Reading mutations in a minibinder against an ArsR-family regulator

The target, a DNA-binding transcriptional regulator of the ArsR family from Paenibacillus: MDPTKEEIKIAANLLKAISHPVRLRIVKVLAEQNSCNVSFLQDCMGLPQSTVSTHLQKLRTFGVVGVKRKSTEVAYSLNNQQVKQIITLLFPKYVTHHDDM

The starting design, a 78-residue minibinder: MSKKIKLSQISPEQRKKAKDHAKAIKKEMGGDFDEENEEVRRVINIAALLIVLLPKLLKNPEKNRDVIQELAKEIDAQ

The predicted pose of the binder on its target:
Amino acid sequence: MDPTKEEIKIAANLLKAISHPVRLRIVKVLAEQNSCNVSFLQDCMGLPQSTVSTHLQKLRTFGVVGVKRKSTEVAYSLNNQQVKQIITLLFPKYVTHHDDM
Amino acid sequence: MSKKIKLSQISPEQRKKAKDHAKAIKKEMGGDFDEENEEVRRVINIAALLIVLLPKLLKNPEKNRDVIQELAKEIDAQ
């Protein structure tokens, strides 16, 4: 089945958001952790807050991440099921050789 | 629910279409991506395959993991 031009534009737009090493790392962490605040991402990535926040804003604008308010903090999570599924397939953190399941 | 799909069930024509669609997506992205990063290329190629050509694979990605990975290798090899 051939995709429409609109479907290609939607896919391209989505992929622009995650086609940067920093943003891809953010998405990988969010897929694993379900949600994170900026401080957690800073620590994981060894990057300044302004850098992490800038990339989070881009991910938000493209509809890849969503925002939740948790008390005094803002938490980010994946807001796109296709991205979540793709990233989980490509970069399983546990690699399921942990144990059970 | 859906059964496992084998790579042999995906014709050379379908594989060529997946490659052409990945190209179309990259063109629409307009160079706004880090094509030198291997992980970025893998994501683009797999996304093009799953979103455009074989959306059924996304319904049961765990069952179709092997086919997805093999197709991604073909697309990534360019």
């Amino acid at each position: 089945m051939d995709p429409t031009k609109e479907e290609i534009k939607i896919a391209a737009n989505l992929l622009k958001a995650i086609s940067h090493p920093v943003r891809l790392r953010i998405v990988k962490v969010l897929a694993e952790q379900n949600s994170c605040n900026v401080s957690f991402l800073q620590d994981c990535m060894g990057l300044p807050q302004s850098t992490v926040s800038t990339h989070l804003q881009k991910l938000r604008t493209f509809g890849v991440v969503g925002v939740k308010r948790k008390s005094t903090e803002v938490a980010y999570s994946l807001n796109n099921q296709q991205v979540k599924q793709i990233i989980t397939l490509l970069f399983p953190k546990y690699v399921t050789h942990h144990d059970d399941m | 629910m859906s059964k496992k799909i084998k790579l042999s069930q995906i014709s050379p024509e379908q594989r060529k279409k997946a490659k052409d669609h990945a190209k179309a997506i990259k063109k629409e992205m307009g160079g706004d991506f880090d094509e030198e990063n291997e992980e970025v290329r893998r994501v683009i190629n797999i996304a093009a395959l799953l979103i455009v050509l074989l959306p059924k694979l996304l319904k049961n990605p765990e069952k179709n993991r092997d086919v997805i990975q093999e197709l991604a290798k073909e697309i990534d090899a360019q």

The site spans two mostly helical stretches of the target. Binder helix 1 lies along the N-terminal one, including I8, A12 and K16. Helix 2 reaches L15 and S19 there, and I86 and L90 in the C-terminal stretch, while helix 3 meets target L89. All structures and binding outcomes here are computed predictions, with nothing measured. Each trial mutates the best binder so far, called the parent sequence.

1. Binder V40 rests on target S19 and H20, I51 on target A11, and L54 has no steady contact. Is V40→H + I51→L + L54→Q a predicted upgrade or downgrade for binding? A large upgrade. H40 hydrogen-bonds to the backbone of target S19, L51 grazes target E7 and I8, and Q54 stays out of contact. Binder R65 also gains a hydrogen bond to the target's T88 backbone. Histidine offers a donor that valine lacks, which may help, but the three mutations share the credit. All are carried forward.

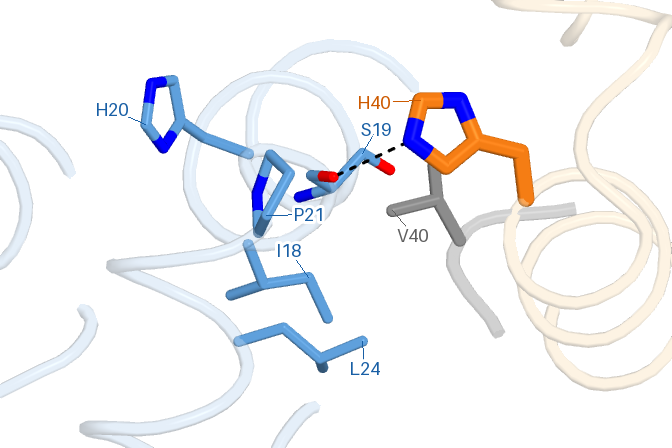
V40→H near target S19 and H20, with the old side chain gray, the new one orange and target residues blue. Throughout, dashed lines are the polar contacts of just the one model drawn; a bond that most other predictions lack is treated as absent in the text.

2. Binder E28 lies against target K9 and A12, R42 against L90, and I68 against L89. Which way does predicted affinity move with E28→Q + R42→N + I68→P? Sharply downward. No reliable binding arrangement emerges. Proline lacks the backbone NH that a helix needs, so a disrupted helix 3 is plausible, though no mutation is tested alone.

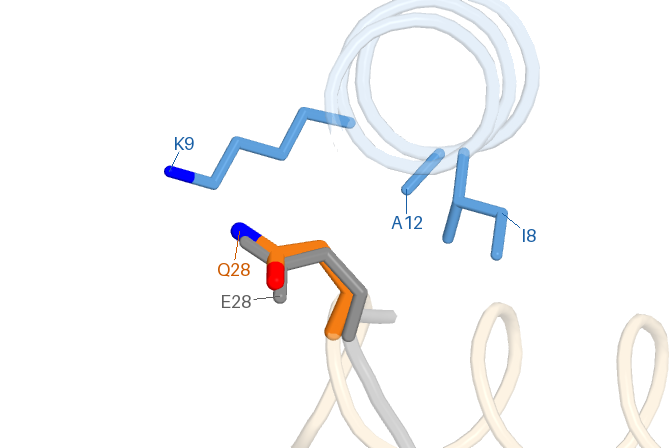
E28→Q beside target I8, K9 and A12.

3. Binder I25 covers target I8, A11 and A12, R42 meets target L90, and E62 forms a salt bridge with target K93. Does I25→V + R42→A + E62→M hurt modelled binding? Yes, badly. V25 only brushes target L15, A42 hardly reaches L90, and M62 settles on T88. Binder R65 and Q69 lose hydrogen bonds to the target's T88 and L90 backbone. Two shorter side chains and a lost charge pair could all contribute.

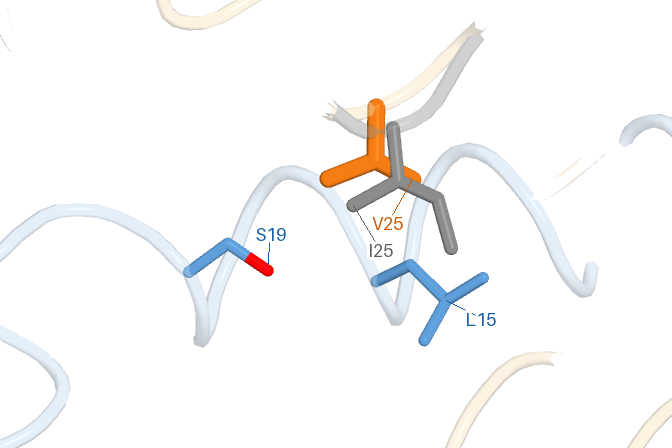
I25→V near target L15 and S19, with the parent laid onto the variant's pose.

4. Binder E62, in helix 3, pairs with target K93. With E62→L alone, should we expect better binding? No, expect a decline. Leucine touches target T88 and T96 but cannot form a salt bridge. The same two backbone hydrogen bonds vanish as in trial 3, along with binder P61's contact with target T88. Both nonpolar replacements thus suggest that glutamate helps position helix 3.

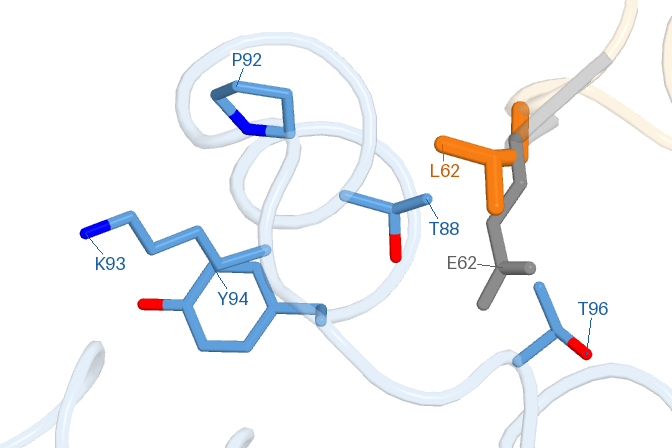
E62→L among target T88, K93 and T96.

5. Binder E28 touches target K9 and A12, M29 spans A12, L15 and K16, and L50 sits on I86 and L89. Does E28→I + M29→Q + L50→I give stronger predicted binding than the parent sequence? No, it weakens greatly. The model cannot place the binder with confidence. Glutamine brings a polar amide to a largely nonpolar patch, and two β-branched residues may fit their helices poorly, but these effects cannot be separated.

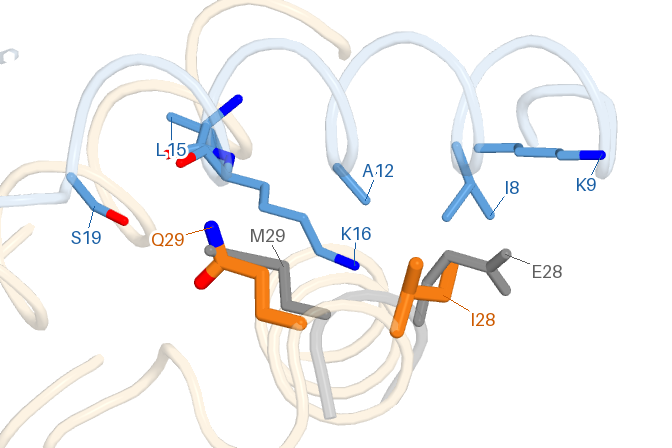
M29→Q and E28→I facing target K9, A12, L15 and K16.

6. Binder E28 lies on target K9 and A12. In helix 3, R65 hydrogen-bonds to the backbone of target T88 and F91 and leans on L89 and P92, while I68 touches L89. Is E28→W + R65→I + I68→M an upgrade or a downgrade in the prediction? A downgrade. W28 meets target I8 and K9, with a backbone hydrogen bond to K16, and M68 stays on L89. I65 keeps only target P92. Its side chain cannot donate hydrogen bonds, which may explain part of the decline.

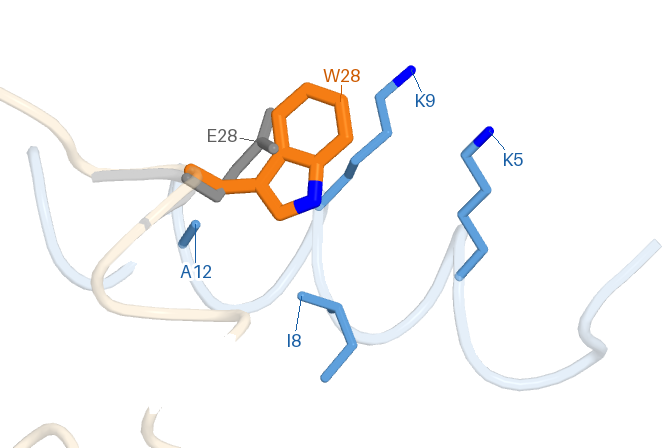
E28→W near target K5, I8, K9 and A12.

7. Binder I44 contacts target L15, L51 grazes E7 and I8, and Q69 hydrogen-bonds to the backbone of L89 and L90. Where does computed affinity go with I44→E + L51→P + Q69→I? Far downward. No trustworthy pose is found. Each mutation has a plausible cost: a charge against leucine, a proline within helix 2, and the loss of a hydrogen-bonding amide.

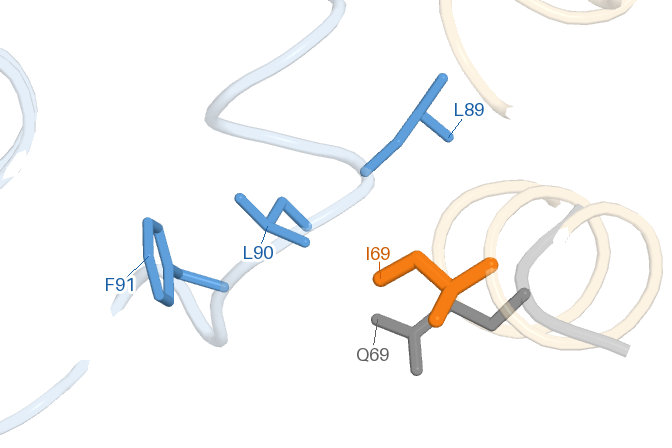
Q69→I near target L89, L90 and F91, with the variant laid onto the parent's pose.

8. Binder V43, in helix 2, touches target L15 and L90. Does V43→M hurt predicted binding? No, it helps greatly. Methionine keeps both contacts and adds target I18, S19 and L24. Its long, flexible side chain appears to fill a hydrophobic pocket that valine only partly occupies. This gain belongs to a single mutation, and M43 joins the parent sequence.

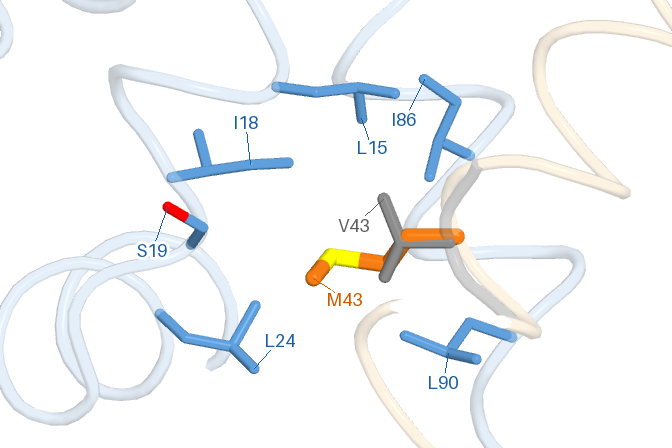
V43→M among target L15, I18, S19, L24 and L90.

9. Binder D32, in a loop, touches target K16, L57 skims Q85, and I68 rests on L89. Should we expect D32→S + L57→N + I68→F to improve binding? No, expect no meaningful change. S32 and F68 keep the same partners, and N57 gives up a marginal contact. These positions seem tolerant, and the parent sequence stays.

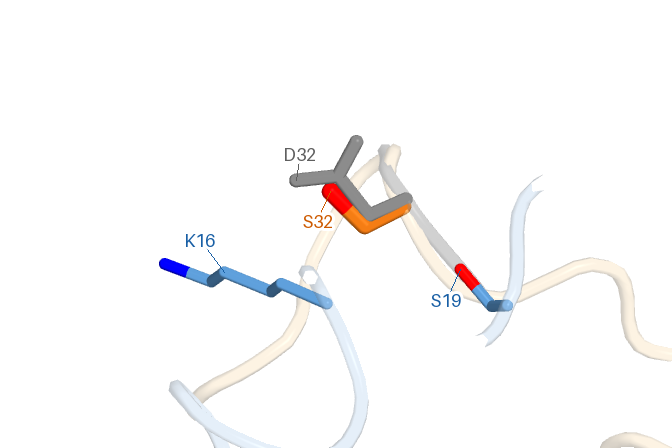
D32→S beside target K16 and S19.

10. Binder H21 touches target I8, and I25 covers I8, A11 and A12. R65 bonds to the target's T88 and F91 backbone and lies on L89 and P92. Does H21→V + I25→F + R65→W strengthen modelled binding? No, it roughly matches the parent sequence, which is kept. V21 makes only glancing contacts, while F25 adds target L15. W65 retains the packing and hydrogen-bonds to the target's L89 backbone. Binder A24, M29 and I44 each lose a contact, so gains and losses may cancel.

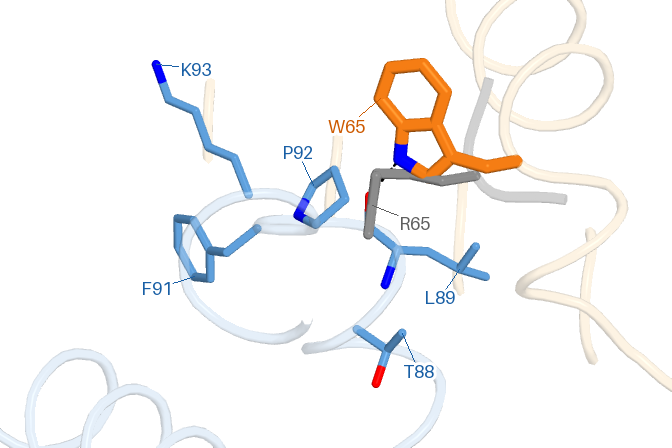
R65→W beside target T88, L89, F91 and P92.

11. Binder P55, in helix 2, has no steady contact with the target. Is P55→Q a predicted upgrade or downgrade? A large downgrade. Glutamine makes no steady contact either, yet the binder adopts a different pose. Direct contacts do not explain this. Proline may set a bend in the helix that keeps the binding surfaces aligned.

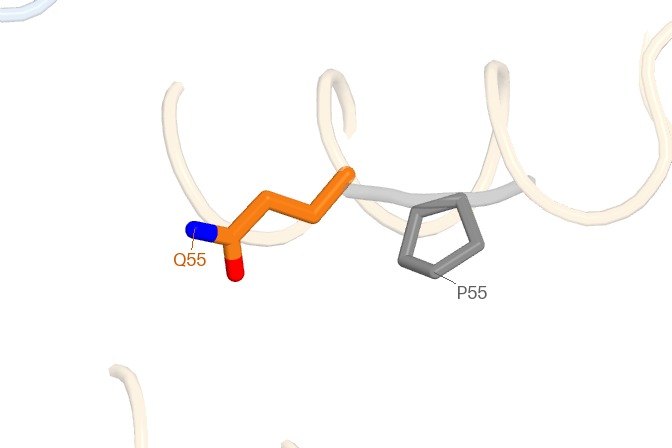
P55→Q, with the parent laid onto the variant's pose and no target residue close enough to draw.

12. Binder L51 now rests on target E7. Which direction does predicted affinity take with L51→H? Downward. The binder docks differently, leaving H51 in faint contact with target S19. A polar ring may suit this spot less well than leucine or the original isoleucine.

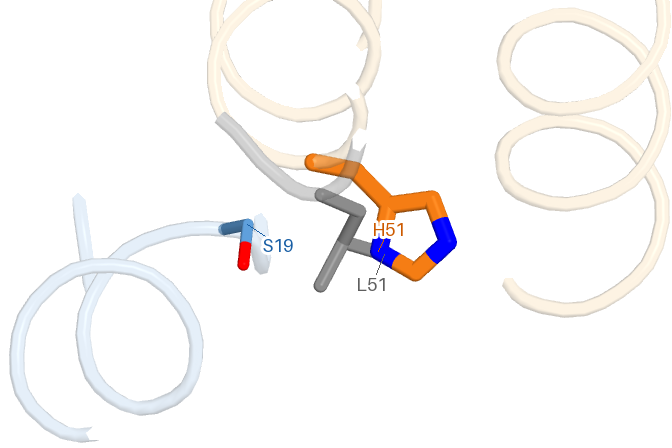
L51→H near target S19, with the parent laid onto the variant's pose.

13. Binder E35, in a loop, has no steady contact, E39 grazes target L24 and F91, and R42 lies on L90. Does E35→P + E39→I + R42→E hurt computed binding? No, it helps. P35 remains out of contact, I39 brushes target L24 and L90, and E42 stays on L90, while binder I25 loses target I8 and A11. The contacts offer little explanation. Proline may stiffen the loop, or isoleucine may better suit its nonpolar neighbors. All three mutations enter the parent sequence.

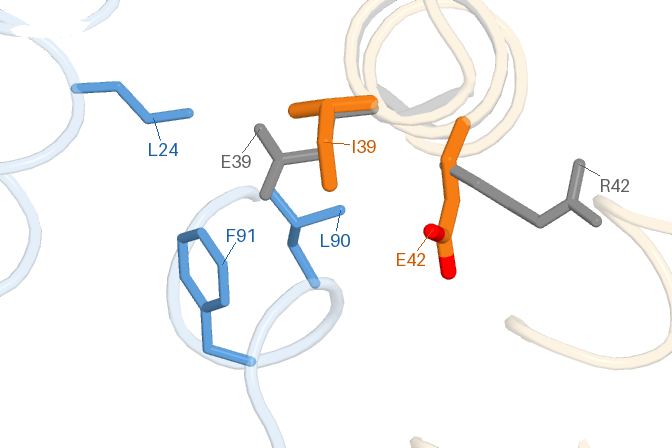
E39→I and R42→E near target L24, L90 and F91.

14. Binder D32 still touches target K16. Should we expect better binding from D32→Y? No, expect about the same. Tyrosine rests against the same lysine. Together with the serine in trial 9, this suggests that neither charge nor size matters much here. The parent sequence keeps D32.

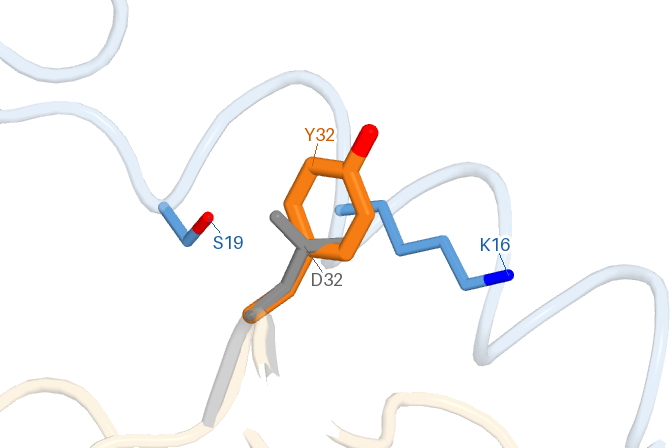
D32→Y beside target K16 and S19.

15. Binder M43 contacts target L15, I18, S19 and L90, A47 lightly touches L15 and I86, and L57 skims Q85. Does M43→I + A47→I + L57→Q strengthen predicted binding? No, it weakens greatly. I47 presses on target A11, L15 and I86, and Q57 has no steady contact. I43 reaches only target L15 and L90, as valine did, and binder H40 trades its bond to the S19 backbone for another to that serine. Lost reach at 43 is a likely cause, in keeping with trial 8, though crowding at 47 may add to it.

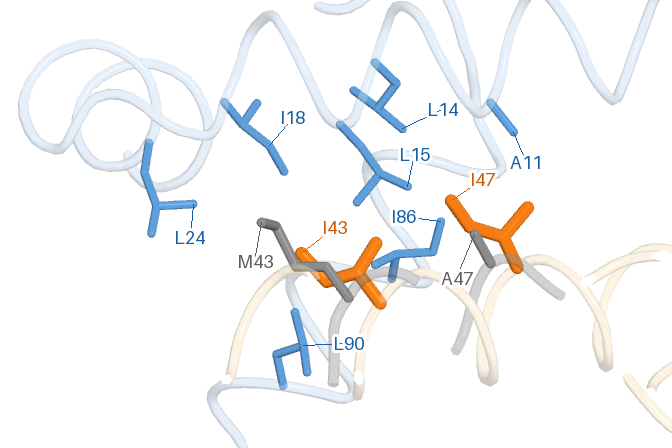
M43→I and A47→I among target A11, L15, I18, I86 and L90.

16. Binder I46 spans target I86, L89 and L90, Q54 has no steady contact, and L58 grazes Q85. Is I46→L + Q54→H + L58→I a predicted upgrade or downgrade? Neither; it is a sideways move. L46 drops target I86, H54 stays out of contact, and I58 makes a backbone hydrogen bond with target Q85. Binder I25 regains target I8 and A11. These small exchanges seem to balance, and none is kept.

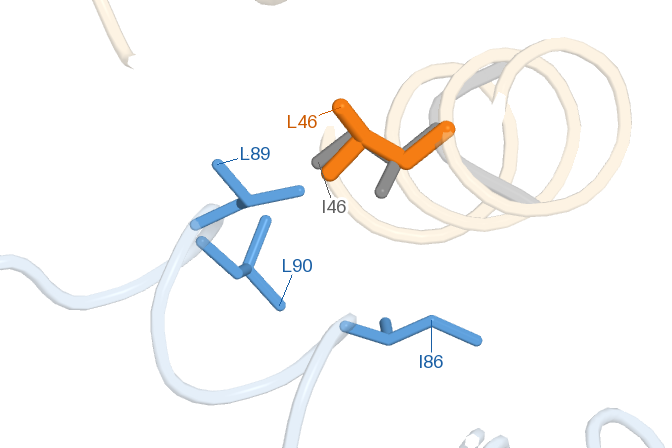
I46→L against target I86, L89 and L90.

The best design comes from trial 13 and carries E35→P + E39→I + V40→H + R42→E + V43→M + I51→L + L54→Q. Its interface is modelled with confidence, and it is predicted to bind far better than the start.

Its sequence: MSKKIKLSQISPEQRKKAKDHAKAIKKEMGGDFDPENEIHREMINIAALLLVLQPKLLKNPEKNRDVIQELAKEIDAQ

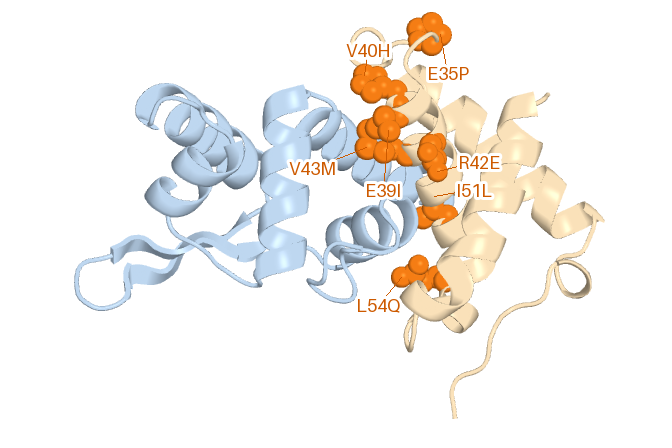
The final complex, with the target pale blue, the binder pale orange and side chains that differ from the start as orange spheres.

For this target, the predictions favor a hydrophobic center on binder helix 2. The clearest preference is for long, flexible methionine at 43, reaching target L15, I18, S19 and L90. Around it, nonpolar I44, I46 and L50 cover target L15, I86, L89 and L90, and L51 meets E7 and I8. On helix 1, I25 and M29 provide nonpolar contact with target A12, and M29 extends to L15 and K16.

At the edges, the favored designs offer hydrogen-bond donors to the target backbone: H40 to S19, R65 to T88 and Q69 to L89, although each was varied only alongside other mutations. Glutamate is preferred to leucine at 62, even though the final model shows it against target T88 rather than paired with K93. Binder position 32 appears permissive.

The predictions argue against short, branched side chains at 43, histidine at 51 and replacing P55 with glutamine, despite that proline's lack of contacts. With less certainty, they also discourage new prolines within helices and polar or charged residues at 29 and 44.